# Reading a nanobody interface on a bacterial cofactor-biosynthesis domain

The target is a bacterial dinitrogenase iron-molybdenum cofactor biosynthesis domain-containing protein, perhaps one domain of it. The binder is a nanobody of 121 residues.

Target sequence: MRFAVPITDGKVSTHFGHCSHFALFDVDEATKAIVGREVIPSPGHQPGFLPAWLAEEGVSVVIASGMGSRARAIFNENHIEVVIGALGDDPEKVVLDYMKGELTTGDNICDH

Starting binder sequence: EVQLVESGGGLVQPGGSLRLSCAASGRTDSILELGWFRQAPGKGRELVASIEVADDETYYPDSVEGRFTISRDNAKRMVYLQMNSLRAEDTAVYYCAALVRTDSGPLKIYWGQGTQVTVSS

Computed backbone of the complex, before any changes:
């Protein structure tokens, strides 16, 4: 399964659509281990194109501290799980904590 | 299926202007958004303009805002990119893109073949 985490300066971004890059992680579901890592530039902020672009990259889960309602709807239309309100700033740790059922989440900061 | 064909690329001096055109054909009634992306050698593809078909709402990243303008002519099934005040860093292959809702559910992006824009003195 492939995770995408929006990052800025190597840390989890506060807003999905305004990040500079995405950290991509390939995870073995049986071992819960990261088996691949990639950092790709964001193609830019646009609520329609950006989620569709990530879906074509093979992303199955997005973990972010905040995400707008339009982007969430498009991920849902493409059968991508969206985890909102992630509180950590280390993208790898956030993915590993999610796989263990230990990820702490708060409010969606983009709904305010 | 949607097909996109770009034209209007070329060589231009810094400070110059170009207008790119994109002809859309096929099942164009399923297009939700149209856009222009660019890709410089060794870099990722980046969005430079988009327009929502339903209400003509536009988006531009900071790097081109005020210099680039997307427009469309629905009757002619054309989308345009007016590029003004061109800089060397605008040198790239420019792609027309269409965001389409498929019959099976997922949204899909259709791409044109690209047209080269070179900004050089």
């Amino acid at each position: 399964m492939r995770f995408a985490v929006p990052i800025t300066d190597g840390k989890v971004s506060t807003h999905f659509g305004h990040c500079s890059h995405f950290a991509l992680f390939d995870v073995d579901e049986a071992t819960k281990a990261i088996v691949g890592r990639e950092v790709i530039p964001s193609p830019g902020h646009q609520p329609g194109f950006l989620p569709a672009w990530l879906a074509e990259e093979g992303v199955s889960v997005v973990i972010a501290s905040g995400m707008g309602s339009r982007a969430r709807a498009i991920f849902n239309e493409n059968h991508i799980e969206v985890v909102i309100g992630a509180l950590g700033d280390d993208p790898e740790k956030v993915v590993l904590d999610y796989m263990k059922g230990e990820l702490t989440t708060g409010d969606n900061i983009c709904d305010h | 299926e949607v097909q996109l064909v770009e034209s209007g690329g070329g060589l231009v001096q810094p400070g110059g202007s170009l207008r790119l055109s994109c002809a859309a054909s096929g099942r164009t009634d399923s297009i939700l958004e149209l856009g222009w992306f660019r890709q410089a050698p060794g870099k990722g593809r980046e969005l430079v303009a988009s327009i929502e078909v339903a209400d003509d709402e536009t988006y531009y990243p900071d790097s081109v805002e005020g210099r680039f303008t997307i427009s469309r002519d629905n009757a002619k099934r054309m989308v345009y990119l007016q590029m003004n005040s061109l800089r060397a860093e605008d040198t790239a292959v420019y792609y027309c893109a269409a965001l389409v809702r498929t019959d099976s559910g997922p949204l899909k992006i259709y791409w044109g073949q690209g047209t080269q824009v070179t900004v050089s003195s």

Residues are numbered sequentially along each chain, not by an antibody scheme. Structures and outcomes alike are computed here, never measured: plausible, but untested.

What does the site offer? On the target, helical residues Gly48, Phe49, Ala52 and Trp53 give a largely nonpolar surface, with Glu56 at its edge. Other helical residues, Arg70, Ile74, Glu77 and Asn78, add charge, grease and polarity. The loop residues Pro43, His45, Gln46 and Pro47 line another side.

How does the starting binder meet it? In the model, CDR1 Glu33 and CDR2 Glu52 face the polar and charged groups, while CDR3 supplies Leu99 and Ile109 to the nonpolar surface. Each round tests substitutions on the running best, and only a predicted improvement is carried forward.

## 1. Tyr59, Leu99 and Ile109

What happens when three contact residues change together: Tyr59 to Phe, Leu99 to Ile and Ile109 to Val? In CDR2, Tyr59 hydrogen-bonds to the backbone of target His45 and packs against His45 and Gln46. In CDR3, Leu99 lies on Gly48 and Phe49, while Ile109 covers Phe49, Ala52, Trp53 and Glu56 and makes a backbone hydrogen bond to Glu56.

The modelled interface deteriorates sharply, so the starting design remains the running best. The model no longer places the binder reliably, leaving no new contacts to read. Phe59 lacks the hydroxyl needed for the old hydrogen bond, but with three substitutions at once the blame cannot be assigned.

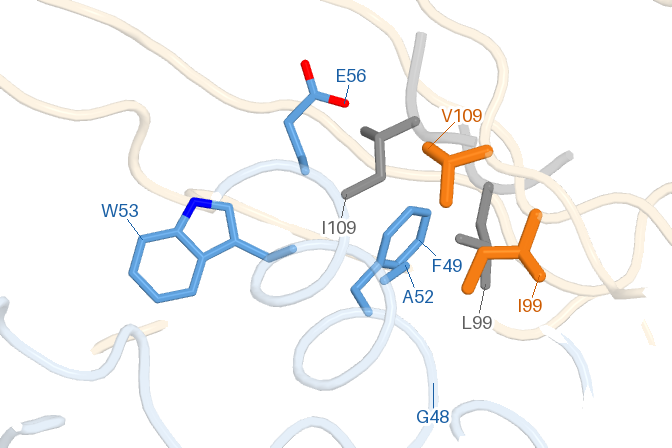
Close-up of Leu99 to Ile and Ile109 to Val, with the old side chains in gray, the new ones in orange and target residues Gly48, Phe49, Ala52, Trp53 and Glu56 in blue. Each close-up shows one of several predicted models, with close polar atoms joined by dashes; a bond that most other predictions lack is treated as absent in the text.

## 2. Leu34, Leu99 and Ile109

Suppose Tyr59 stays, and the substitutions are Leu34 to Phe, Leu99 to Val and Ile109 to Val. Does the binder tolerate this set? CDR1 Leu34 only grazes target Phe49; Leu99 and Ile109 hold the contacts just described.

Predicted affinity falls by a large margin, and none of the three is kept. Again the modelled placement is unreliable, so the new contacts are unknown. Valine is smaller than either residue it replaces in CDR3, and lost nonpolar surface is a possible cause, though the set does not isolate it.

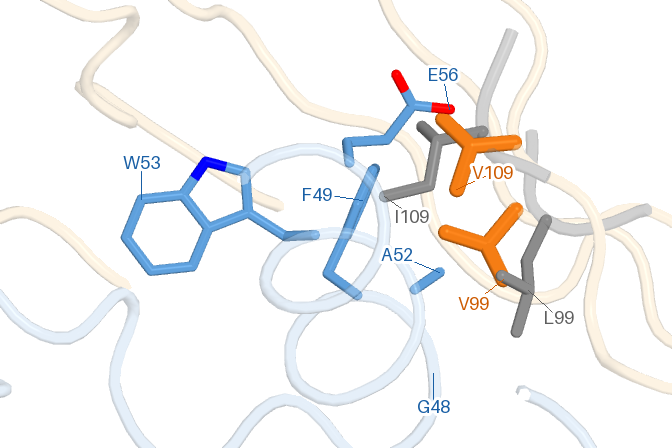
Close-up of Leu99 to Val and Ile109 to Val, beside target residues Gly48, Phe49, Ala52, Trp53 and Glu56.

## 3. Leu107

What does an aromatic residue do at CDR3 position 107? The substitution is Leu107 to Tyr. The leucine packs against target Ile74, and its backbone hydrogen-bonds to Asn78.

The modelled interface improves, and Tyr107 joins the running best. It keeps both earlier contacts and adds packing against Glu77. The larger side chain probably covers more of the target, though this round cannot say whether aromaticity itself matters.

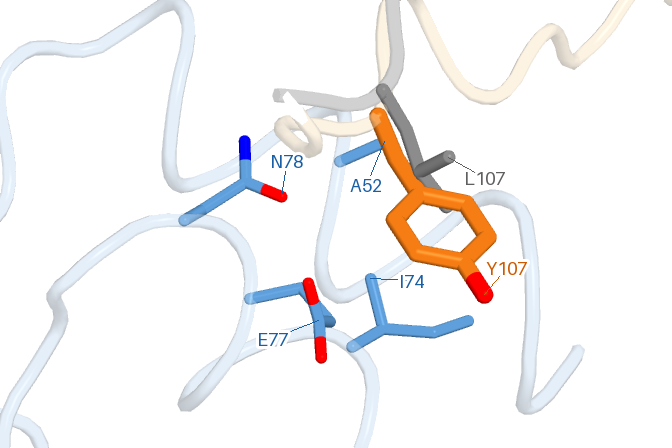
Close-up of Leu107 to Tyr, with target residues Ala52, Ile74, Glu77 and Asn78.

## 4. Glu33

Can an acid be shortened without losing its partners? Here Glu33 becomes Asp. In the running best, this CDR1 glutamate hydrogen-bonds to target Gln46, packs on Phe49 and forms a salt bridge with Arg70.

Predicted affinity increases, so Asp33 is carried forward. All three contacts persist, and binder residues Ser50 and Tyr59 now pack against Gln46 as well. The negative charge still suits Arg70; the shorter side chain may simply fit better beside its neighbors.

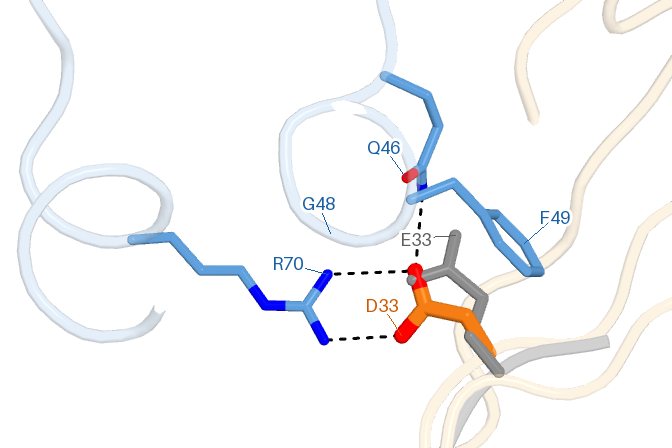
Close-up of Glu33 to Asp, with target residues Gln46, Gly48, Phe49 and Arg70.

## 5. Lys108

Does it matter which positive charge sits at position 108? The substitution is Lys108 to Arg, in CDR3, where the lysine makes only slight contact with target Glu56.

Predicted affinity is essentially unchanged, and lysine stays. Arg108 touches Glu56 just as lightly, although framework Phe37 gains packing on target Pro43. Both residues are positively charged, so a similar result is unsurprising.

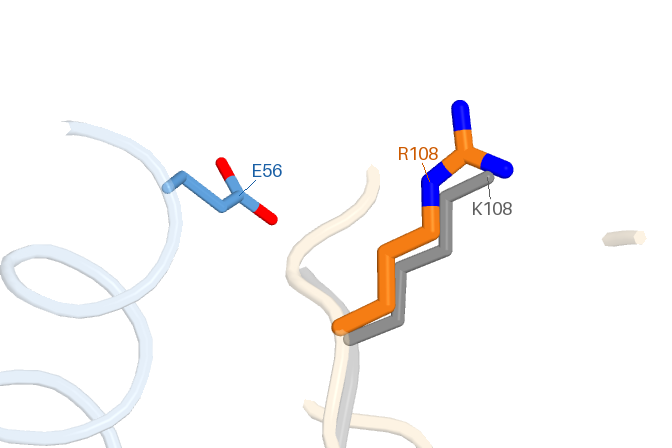
Close-up of Lys108 to Arg, with target residue Glu56.

## 6. Leu32, Ala98 and Pro106

What follows from three substitutions at lightly used positions: Leu32 to Ala, Ala98 to Ser and Pro106 to Ile? Leu32, in CDR1, brushes target Arg70. The other two are in CDR3: Ala98 brushes Phe49, and Pro106 has marginal contact with Glu77 and Asn78.

The modelled interaction gets stronger, and all three enter the running best together. Ala32 and Ser98 touch the target as faintly as before, while Ile106 now packs against Asn78. That added contact may help, but the round does not separate it from the other two changes.

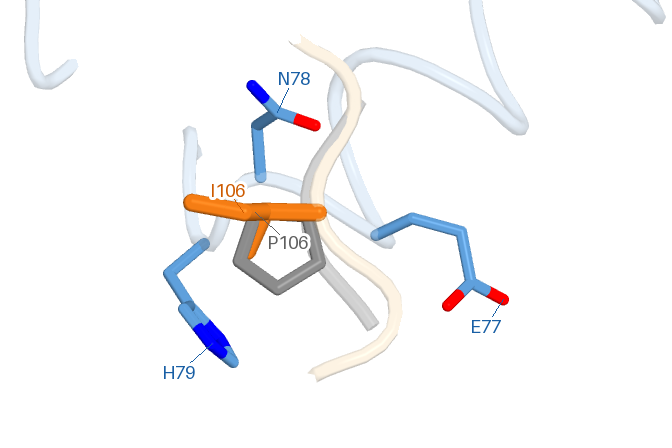
Close-up of Pro106 to Ile, with target residues Glu77, Asn78 and His79.

## 7. Ile106

Is the full size of isoleucine needed at position 106? Consider Ile106 to Val, a trim of the side chain that packs on target Asn78.

The modelled interface holds level, so isoleucine remains. Val106 still packs on Asn78. Both are branched, nonpolar side chains, and the small difference in size seems not to matter here.

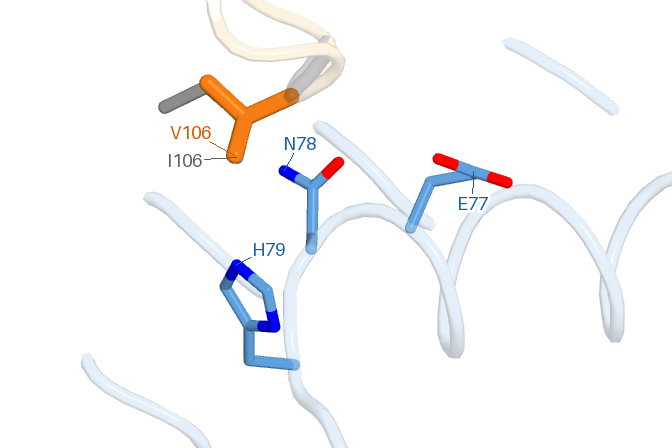
Close-up of Ile106 to Val, with target residues Glu77, Asn78 and His79.

## 8. Arg101, Gly105 and Tyr107

How does CDR3 respond to Arg101 to Tyr, Gly105 to Asn and Tyr107 to Ala at once? Arg101 forms a salt bridge with target Glu77, which Gly105 also lightly touches. Tyr107 packs on Ile74 and Glu77 and keeps its backbone hydrogen bond to Asn78.

The modelled interaction gets weaker, and all three substitutions are dropped. Tyr101 packs on Ile74 instead of pairing with Glu77; Asn105 adds nothing visible; Ala107 keeps Ile74 and the backbone bond but loses Glu77. Reduced contact with Glu77 is a plausible cause, yet no single substitution can be held responsible.

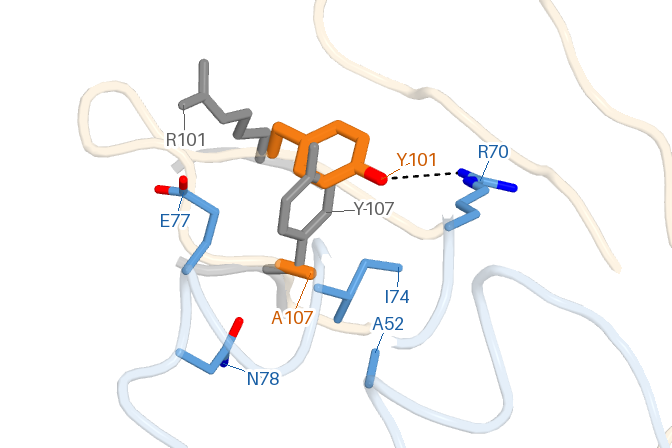
Close-up of Arg101 to Tyr and Tyr107 to Ala, with target residues Ala52, Arg70, Ile74, Glu77 and Asn78.

## 9. Tyr59

What does Tyr59 contribute by itself? Replace it with Leu. In the running best, this CDR2 tyrosine packs on target Gln46 and Pro47.

Predicted affinity barely moves, and tyrosine stays. Leu59 has only faint contact with His45 and Pro47. The lost packing carries no visible penalty, which suggests that the aromatic ring is not essential in this background.

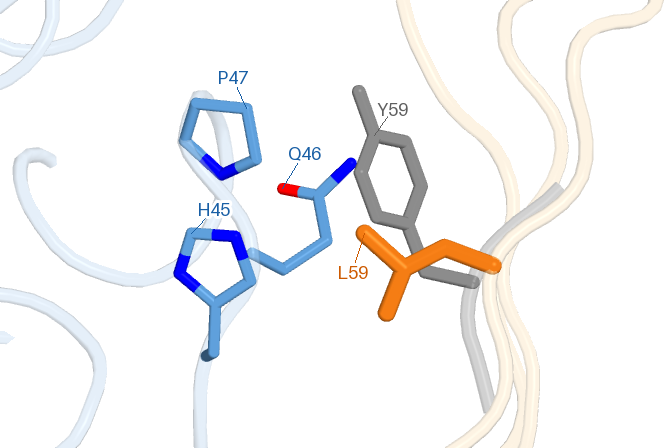
Close-up of Tyr59 to Leu, with target residues His45, Gln46 and Pro47.

## 10. Ser50

Would one extra methyl group matter at the CDR2 position 50? The substitution is Ser50 to Thr. The serine hydrogen-bonds to target Gln46 and packs on Gln46 and Phe49.

There is no meaningful shift in the modelled interface, and serine is retained. Thr50 keeps the packing but loses the hydrogen bond. Its added nonpolar surface might offset that loss, though the contacts do not prove it.

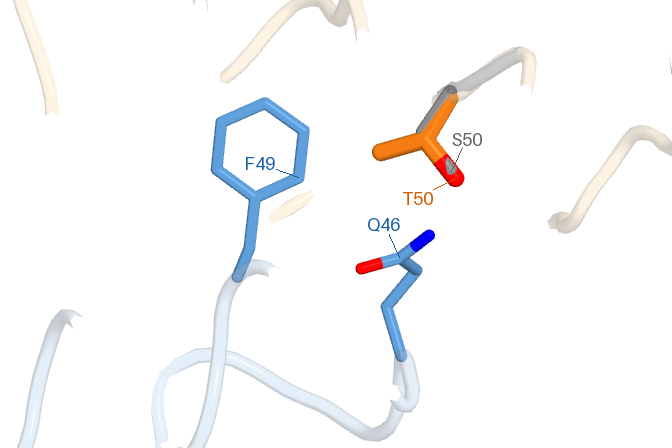
Close-up of Ser50 to Thr, with target residues Gln46 and Phe49.

## 11. Arg101

How much rests on the salt bridge between binder Arg101 and target Glu77? Arg101 to Leu removes the charge and leaves the rest of CDR3 alone.

Predicted affinity stays about where it was, so the running best keeps arginine. Leu101 makes no steady contact with the target. The salt bridge therefore appears dispensable in the model, perhaps because it sits in a polar setting where charge pairs often add little.

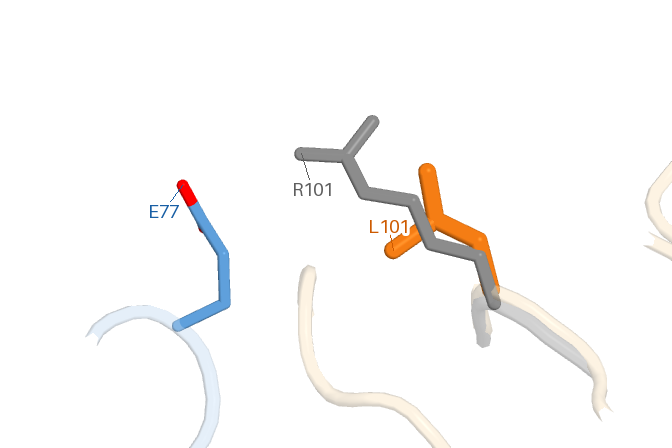
Close-up of Arg101 to Leu, with target residue Glu77.

## 12. Leu34

Can a larger, aromatic side chain at CDR1 position 34 find more of target Phe49? Try Leu34 to Tyr, where the leucine only skims that phenylalanine.

The modelled interaction is neither stronger nor weaker, and leucine stays. Tyr34 skims Phe49 too. Extra size and aromaticity bring no new contact, which fits the flat result.

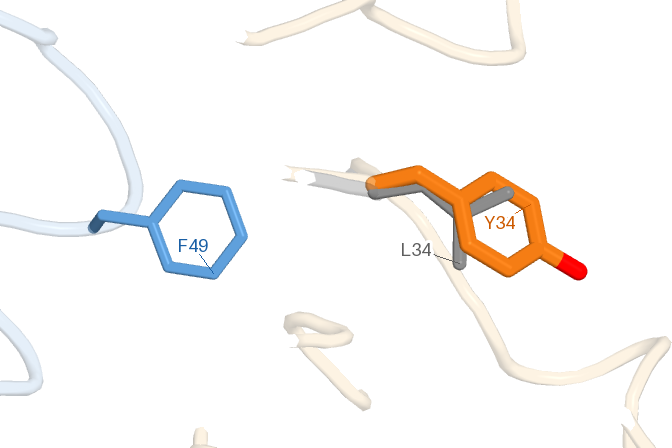
Close-up of Leu34 to Tyr, with target residue Phe49.

## 13. Leu99

What if a negative charge enters the nonpolar part of the interface? Leu99 to Asp tests this in CDR3, where leucine packs against target Gly48 and Phe49.

Predicted affinity drops heavily, and the substitution is rejected. Asp99 still packs on Phe49 but loses Gly48, and the nearby Ser50 loses its hydrogen bond to Gln46. A charged side chain is a poor match for Phe49, the likeliest reason for so large a loss.

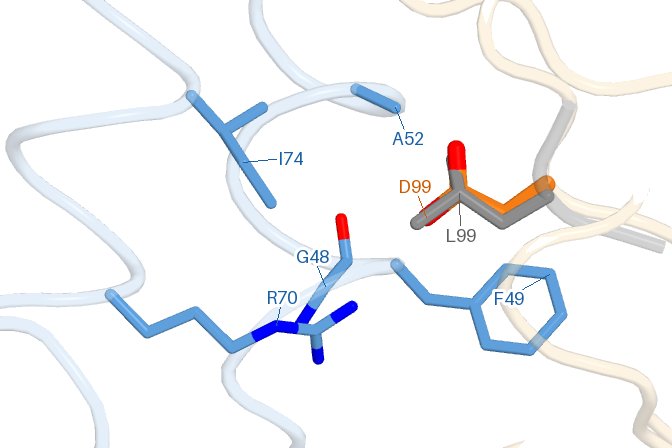
Close-up of Leu99 to Asp, with target residues Gly48, Phe49, Ala52, Arg70 and Ile74.

## 14. Ala32

Does position 32 care about size? Ala32 to Leu enlarges a CDR1 side chain that only grazes target Arg70.

The modelled interface is effectively unaltered, and alanine remains. Leu32 grazes Arg70 in the same way. A nonpolar side chain has little to offer a charged arginine at such light contact, whichever size it is.

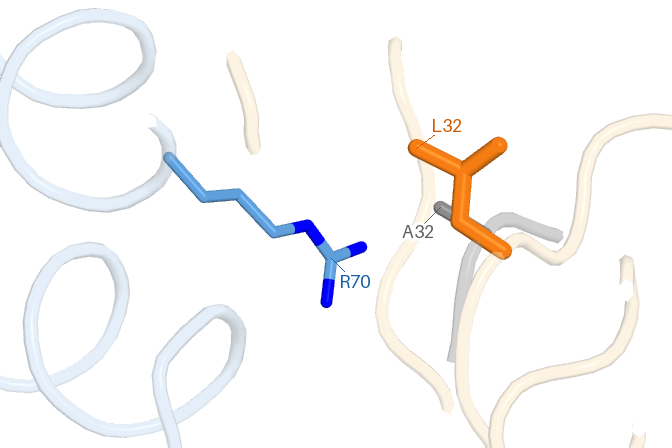
Close-up of Ala32 to Leu, with target residue Arg70.

## 15. Asp33

Now that the surroundings have changed, which acid suits position 33? The substitution is Asp33 to Glu. The aspartate hydrogen-bonds to target Gln46, packs on Phe49 and forms a salt bridge with Arg70.

The modelled interface deteriorates, so aspartate is kept. Glu33 preserves every one of those contacts, but Tyr59 shifts its packing from Gln46 and Pro47 to His45. Together with round 4, this points to length rather than charge: the longer acid probably disturbs its neighbors.

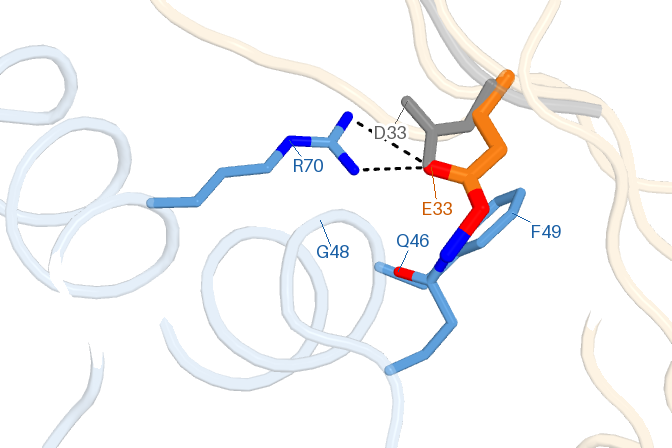
Close-up of Asp33 to Glu, with target residues Gln46, Gly48, Phe49 and Arg70.

## 16. Ile109

Could a positive charge at position 109 exploit target Glu56? Ile109 to Arg puts the idea to the test. The isoleucine packs on Phe49, Ala52, Trp53 and Glu56, and its backbone hydrogen-bonds to Glu56.

Predicted affinity decreases, and isoleucine holds its place. Arg109 does form a salt bridge with Glu56 and still packs on the other three residues, but the backbone hydrogen bond goes, as does Ser50's bond to Gln46. The new charge pair probably does not repay the cost of placing a charged group on a nonpolar surface.

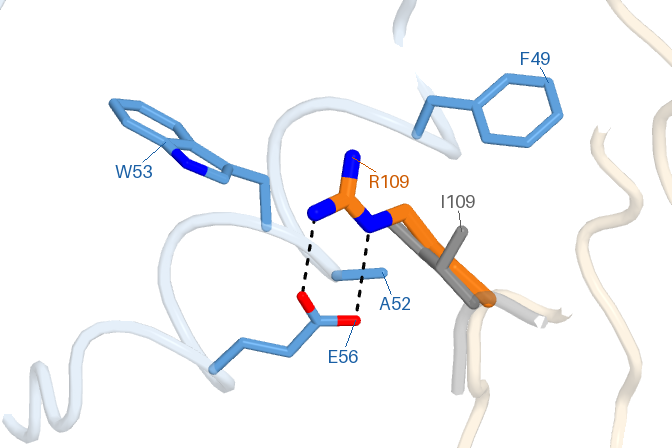
Close-up of Ile109 to Arg, with target residues Phe49, Ala52, Trp53 and Glu56.

## 17. Tyr107

Does position 107 need its aromatic ring? Tyr107 to Leu asks directly. The tyrosine packs on target Ile74 and Glu77, with a backbone hydrogen bond to Asn78.

Predicted affinity neither rises nor falls appreciably, and tyrosine stays. Leu107 makes the same contacts, Glu77 included. In this background a sizeable nonpolar side chain seems to suffice, so the advantage seen in round 3 may depend on the surroundings.

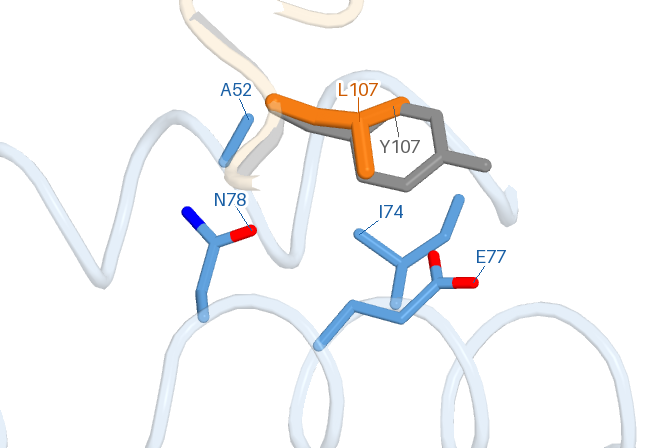
Close-up of Tyr107 to Leu, with target residues Ala52, Ile74, Glu77 and Asn78.

## 18. Tyr59, Leu99 and Tyr107

What becomes of the interface with Tyr59 to His, Leu99 to Ile and Tyr107 to Asn combined? Tyr59 packs on target Gln46 and Pro47, Leu99 on Gly48 and Phe49, and Tyr107 on Ile74 and Glu77, with its backbone bond to Asn78.

The modelled interaction gets much weaker, and nothing is carried forward. His59 keeps only Gln46 and Ile99 only Phe49; Asn107 barely reaches Ala52 and Asn78, and Ile106 loses its packing on Asn78. Polar asparagine is a weak partner for Ile74, but the three effects remain entangled.

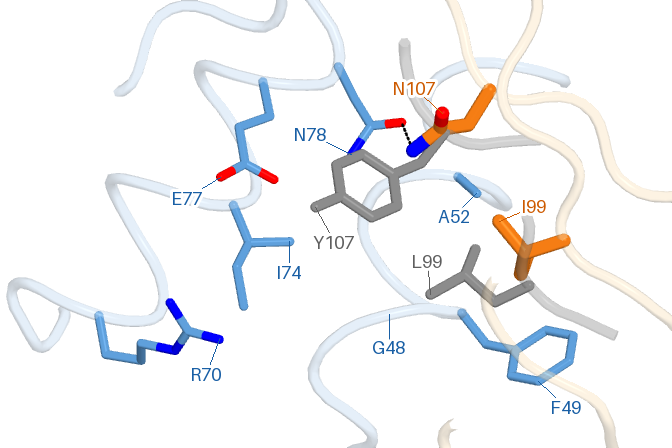
Close-up of Leu99 to Ile and Tyr107 to Asn, with target residues Gly48, Phe49, Ala52, Arg70, Ile74, Glu77 and Asn78.

## What this target wants from a binder

The overall best is the running best after round 6, carrying Ala32, Asp33, Ser98, Ile106 and Tyr107. Its predicted affinity is far higher than that of the starting design.

Final binder sequence: EVQLVESGGGLVQPGGSLRLSCAASGRTDSIADLGWFRQAPGKGRELVASIEVADDETYYPDSVEGRFTISRDNAKRMVYLQMNSLRAEDTAVYYCASLVRTDSGIYKIYWGQGTQVTVSS

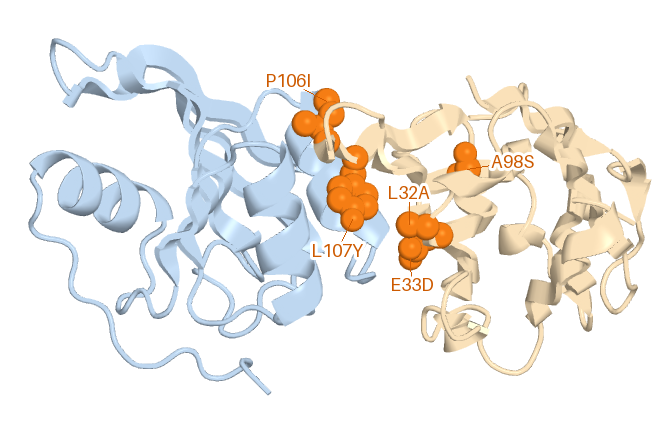
The whole final complex, with the target in pale blue, the binder in pale orange and the side chains that differ from the start as orange spheres.

Which positions carry the interface? The predictions favor a nonpolar core from CDR3. Position 99 wants leucine against Gly48 and Phe49: aspartate alone is very costly, while isoleucine and valine appear only in failing combinations, so their own effects remain uncertain. Position 109 favors isoleucine over arginine, even though arginine gains a salt bridge with Glu56; valine there is never tested alone.

Where does charge help? At position 33, a short acid is favored: aspartate outperforms glutamate in both backgrounds, facing Gln46 and Arg70. Glu52 also pairs with Arg70, but it is never varied. The bridge from Arg101 to Glu77 looks optional, since leucine does as well.

What about the edge of CDR3? Position 107 accepts tyrosine or leucine in the final background, while alanine and asparagine occur only in weaker combinations. Position 106 accepts isoleucine or valine against Asn78.

Where is there freedom? Single substitutions at 32, 34, 50, 59 and 108 change little, so these positions tolerate the variants tried. The benefit of round 6 belongs to its three substitutions jointly, and serine at 98 is never isolated. Above all, the predictions favor avoiding charge on the surface around Phe49, and they advise caution when altering several contact residues at once.